User: What surface does this nanobody cover on its target, a Lactobacillus 3-hydroxyacyl-ACP dehydratase?

Target: MELNSVQIQAITDYDTPLSFLDKVIQLDETQIQAIANITMGEGFFQGHFPGNPVMPGVLTIQSMVQAAEVYCHEQGIPVPTLSQLKKARFKKMITPGNQLKIILKQTNLEKNKIEFSGEALVNDEIACSANLSFLLND

Starting nanobody: DVQLVESGGGLVQPGGSLRLSCAASESILSIYNMAWYRQGPGEQRELVAVIKSNGRTFYADSVKGRFTISRDNAKNMVYLLMSNLRPEDTAVYYCNRGKLSPWGQGTQVTVSS

Advisor: It covers the target's N-terminal region, from M1 through a short helix to D13 and D15, and a helix end and loop running from E74 to V79. Numbering is sequential along each chain, not an antibody scheme. Every structure and binding effect here is a computational prediction, not a measurement.

User: The starting nanobody is the template for round one, G98R+K99H in CDR3. G98 grazes target H73 and E74, while K99 rests on M1 and forms a salt bridge and hydrogen bond with E74. Is predicted binding stronger or weaker?

Advisor: Much weaker. No reliable binding arrangement emerges. Histidine is mostly uncharged and may lose the salt bridge, while arginine may crowd the space glycine leaves.

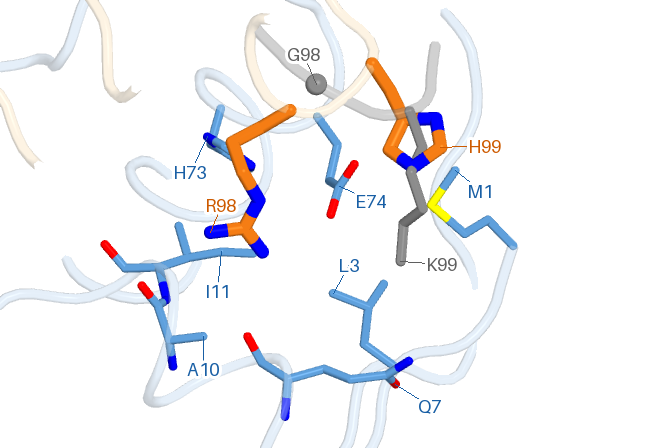
G98R+K99H overlaid on the template's pose near M1, H73 and E74, with old side chains gray, new ones orange and target residues blue. In every panel, a dashed line is a polar contact in that particular model; some don't hold up in repeat predictions, and the text doesn't count them.

User: Take Y32G+N33L+G98T. In CDR1, Y32 lies against target G76, I77 and P78, and N33 hydrogen-bonds to I11's backbone; G98 skims H73 and E74. Is modelled binding tightened or loosened?

Advisor: Greatly loosened, by the look of it. The nanobody's placement becomes uncertain, plausibly because glycine removes the aromatic surface and leucine's side chain cannot hydrogen-bond.

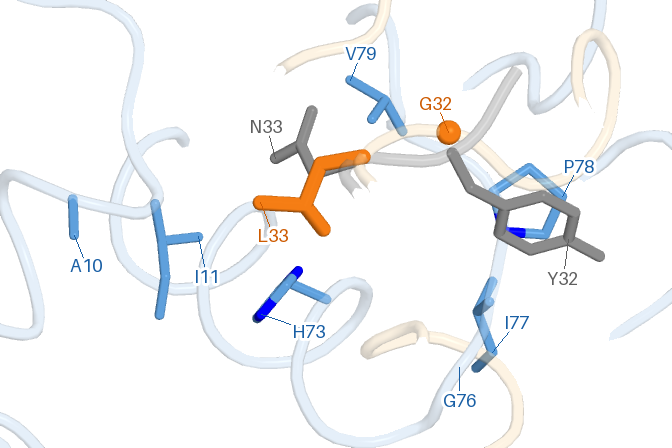
Y32G and N33L overlaid on the template's pose near target I11, G76, I77 and P78.

User: In CDR2, V50 brushes target A10, and R56 forms salt bridges with D13 and D15. Is V50Q+R56K expected to enhance or reduce affinity?

Advisor: Expected to reduce it. The nanobody sits differently, and neither new residue keeps a consistent target contact. Lysine preserves the charge, so arginine's broad, forked tip may matter, though glutamine could also be responsible.

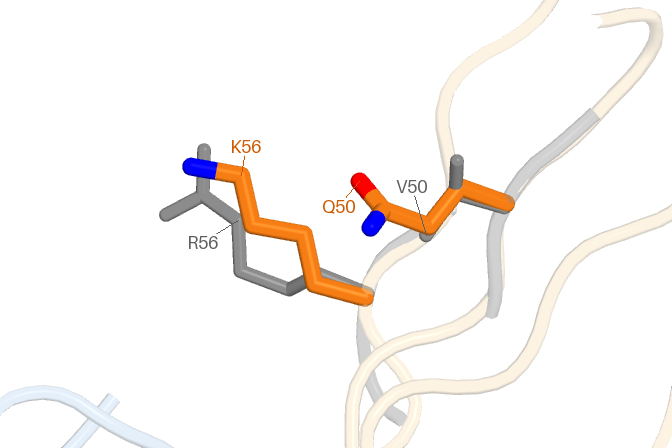
V50Q+R56K with the template laid onto the variant's pose, and no target residue near enough to draw.

User: Quick question: does N54S+K99R improve predicted binding? N54 hydrogen-bonds to target D13, and K99 meets M1 and E74.

Advisor: Yes, it rises sharply, and this becomes the template. S54 keeps the D13 bond, and R99 keeps lysine's contacts. Nanobody V50 now settles against A10, and K52 against T12. Smaller serine may permit closer seating, or arginine may engage E74 better, but their contributions cannot be separated.

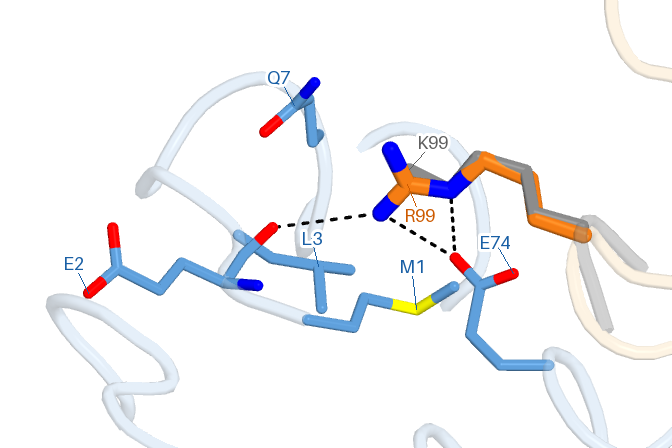
K99R beside target M1, Q7 and E74.

User: S53 in CDR2 touches target V79. L100 in CDR3 nestles against M1, E74 and Q75, with a backbone hydrogen bond to E74. Does S53Y+L100A give stronger or weaker predicted binding?

Advisor: Far weaker, with no dependable model of the complex. Alanine probably gives up leucine's packing, and tyrosine may be too bulky beside V79.

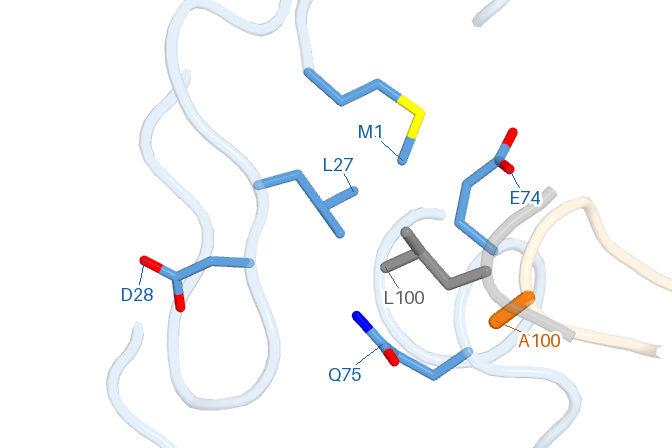
L100A beside target M1, E74 and Q75.

User: How about R56L+F58I+L100I? R56 pairs with target D13 and D15, F58 in CDR2 covers V6 and A10, and L100 meets M1, E74 and Q75. Tighter or looser in the model?

Advisor: Much looser, it appears, and the fit is unresolved. Leucine cannot form salt bridges, and isoleucine, branching close to the backbone, may suit neither hydrophobic site.

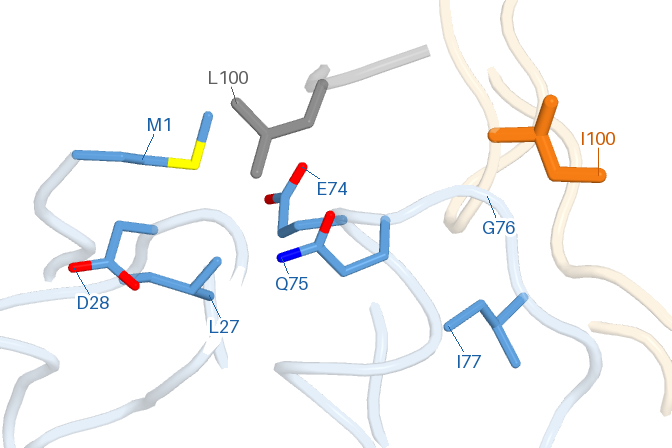
L100I overlaid on the template's pose near target M1, E74 and Q75.

User: F58 rests on target V6 and A10, and G98 lightly touches H73, E74 and G76. Should F58Y+G98N enhance or reduce affinity?

Advisor: A large reduction is expected, with no trustworthy placement. Tyrosine adds only a hydroxyl, though that may suit a nonpolar patch poorly. Alternatively, position 98 may need glycine's small size or backbone freedom.

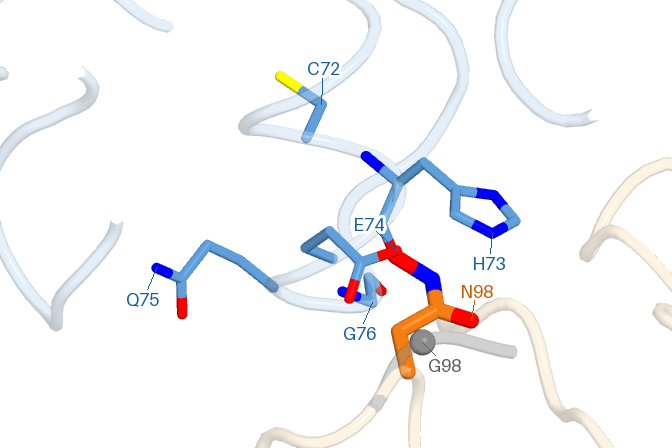
G98N beside target H73, E74 and G76.

User: Does F58M+L100W help in the prediction? F58 covers target V6 and A10, and L100 sits against M1, E74 and Q75.

Advisor: No, it is predicted to bind far worse, and its position is unclear. Both residues remain hydrophobic, which suggests shape matters: methionine lacks the flat ring, and tryptophan is much larger than leucine.

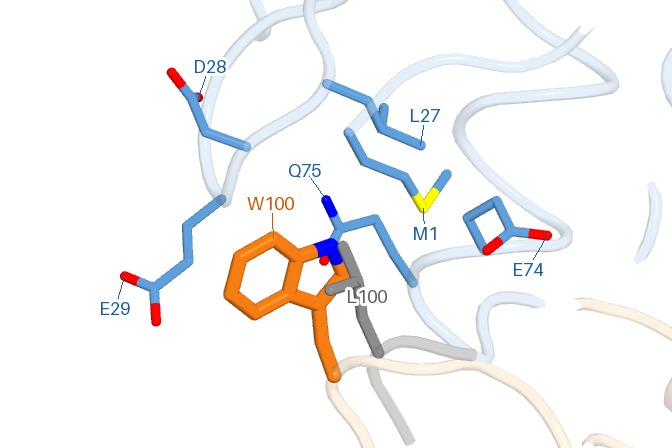
L100W beside target M1, L27, E74 and Q75.

User: Consider I31V+R97K+S101A. I31 in CDR1 leans on target P78 and bonds backbone to backbone with V79. In CDR3, R97 touches G76 and hydrogen-bonds to its backbone, while S101 grazes E74 through G76. Stronger or weaker, as computed?

Advisor: Stronger, and it becomes the template. V31 keeps isoleucine's contacts, K97 keeps the G76 hydrogen bond without the packing, and A101 remains peripheral. These contacts do not explain the gain or single out a change.

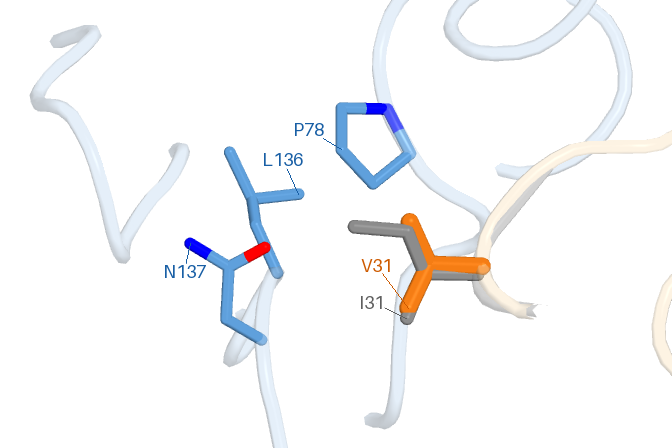
I31V beside target P78, L136 and N137.

User: V31 meets target P78 and V79, R99 holds M1 and E74, and L100 lies on M1, E74 and Q75. Does V31I+R99K+L100N tighten or loosen modelled binding?

Advisor: It seems to loosen it greatly, leaving no convincing arrangement. I31 and K99 both occur in the starting interface, so polar asparagine replacing leucine is the natural suspect, although the reversions may contribute.

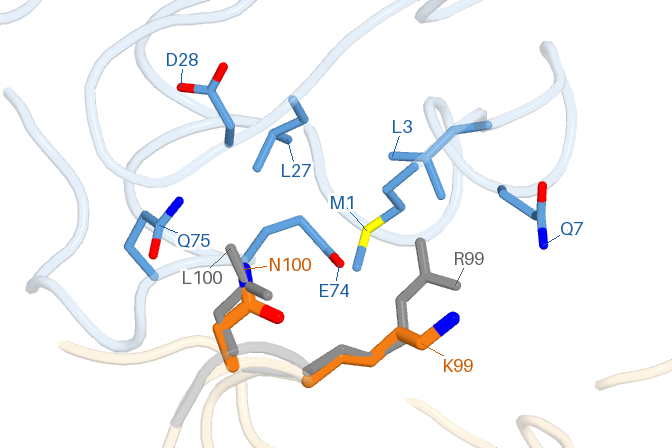
R99K and L100N beside target M1, E74 and Q75.

User: V50 rests against target A10, and L100 against M1, E74 and Q75. Is V50G+L100T expected to be enhancing or reducing?

Advisor: Strongly reducing, with the binding geometry left uncertain. Both changes remove hydrophobic surface, probably leaving gaps at separate parts of the interface.

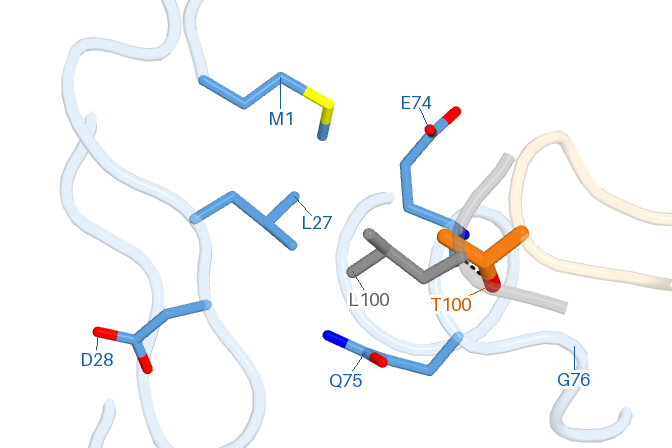
L100T beside target M1, E74 and Q75.

User: Does K97Y+G98M+L100P raise predicted binding? K97 bonds to target G76, G98 skims H73, E74 and G76, and L100 has its packing and backbone bond at E74.

Advisor: No, it falls steeply, and no clear complex forms in the model. Proline cannot donate a backbone hydrogen bond and restricts the loop, while the bulkier neighbours may distort it further.

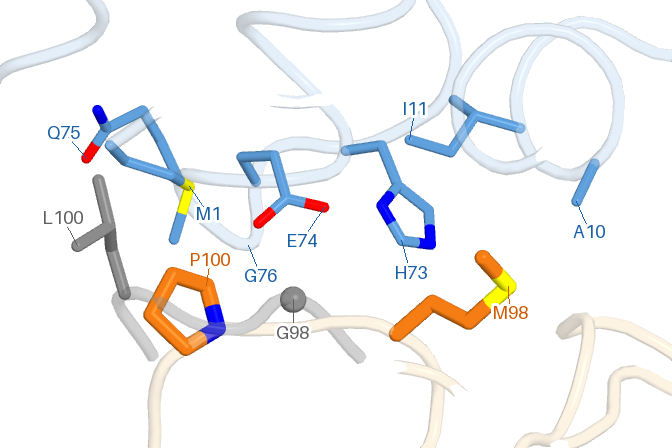
G98M and L100P beside target M1, H73, E74 and Q75.

User: S54 and R56 both engage target D13, R56 also reaches D15, and L100 touches M1, E74 and Q75. Is S54D+R56F+L100M predicted to be stronger or weaker?

Advisor: Much weaker, without a reliable placement. Removing a positive charge and adding a negative one beside the target's aspartates probably creates repulsion. That obscures any effect of methionine.

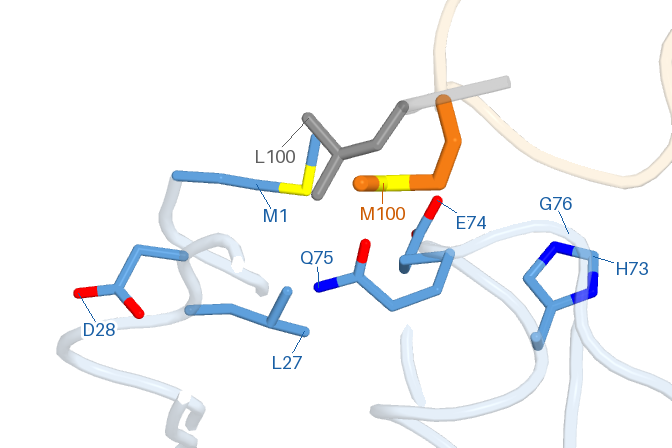
L100M overlaid on the template's pose near target M1, E74 and Q75.

User: F58 covers target V6 and A10, while R99 and L100 clasp M1 and E74. With F58H+R99N+L100I, is the computed hold tightened or loosened?

Advisor: Greatly loosened, apparently, and the model cannot settle on a fit. Asparagine forfeits the E74 salt bridge, histidine brings polarity to a nonpolar patch, and isoleucine reshapes the packing. Any could contribute.

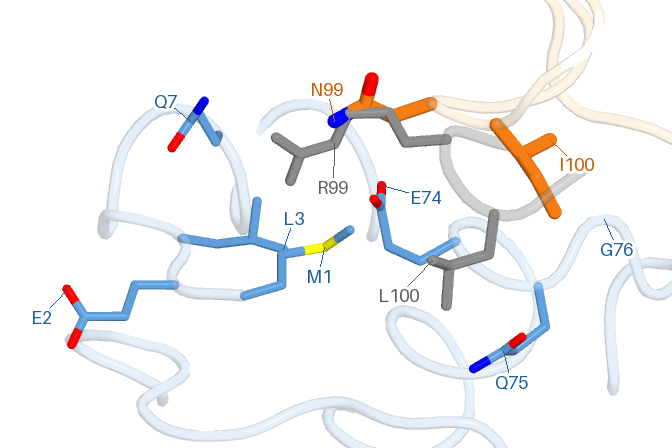
R99N and L100I beside target M1, E74 and Q75.

User: Y32 lines target G76 through P78, S54 bonds to D13, and R99 touches M1 and pairs with E74. Would Y32F+S54D+R99A be expected to enhance or reduce affinity?

Advisor: To reduce it greatly, with no credible arrangement. Aspartate facing D13 and the loss of charge opposite E74 are likelier causes than tyrosine's missing hydroxyl.

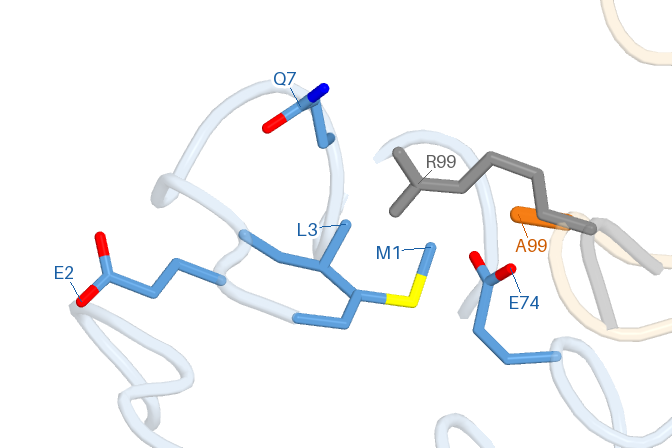
R99A beside target M1, Q7 and E74.

User: Does V31P+Y32L+F58D improve binding in the model? V31 meets target P78 and V79, Y32 spans G76 through P78, and F58 covers V6 and A10.

Advisor: No, predicted binding is far worse. P31 retains valine's contacts, but L32 loses G76, and D58 only grazes A10. Nanobody N33 gains packing and a hydrogen bond with H73, and K97 now leans on G76. These apparently cannot offset the lost aromatic packing.

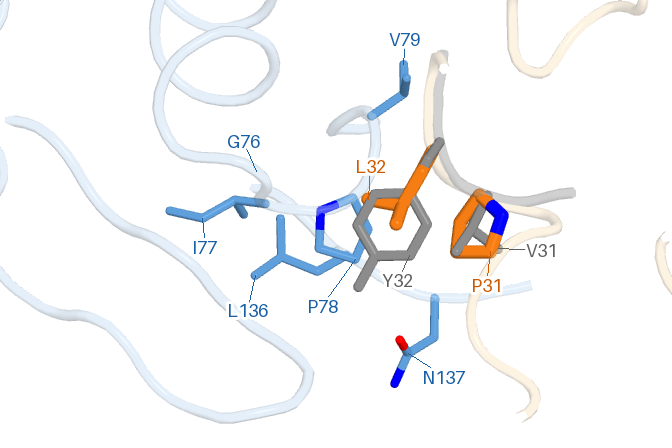
V31P and Y32L beside target G76, I77, P78 and V79.

User: Which design comes out best overall?

Advisor: The template carrying I31V+N54S+R97K+K99R+S101A. It is predicted to bind far better than the start, with a confidently modelled interface.

Final nanobody: DVQLVESGGGLVQPGGSLRLSCAASESILSVYNMAWYRQGPGEQRELVAVIKSSGRTFYADSVKGRFTISRDNAKNMVYLLMSNLRPEDTAVYYCNKGRLAPWGQGTQVTVSS

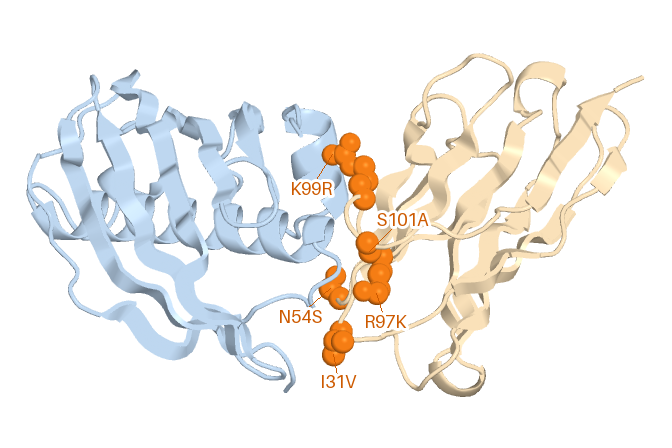
The whole final complex, with the target pale blue, the nanobody pale orange and side chains differing from the start as orange spheres.

User: What does this target want from a binder?

Advisor: The predictions favor positive charge facing its acidic residues: nanobody R56 at D13 and D15, and R99 at E74, with small, neutral S54 bonding to D13. They favor well-fitted packing from V31 and Y32 around target P78, V50 and F58 on the V6 and A10 patch, and L100 against M1, E74 and Q75. Polar N33, K52 and K97 supply hydrogen bonds to the target's backbone.

They argue against acidic residues near D13, losing either arginine's charge, adding a side chain at G98, and replacing Y32, F58 or L100, even with similar residues. Because every round combines changes, these preferences are inferences, and no single position's effect is isolated.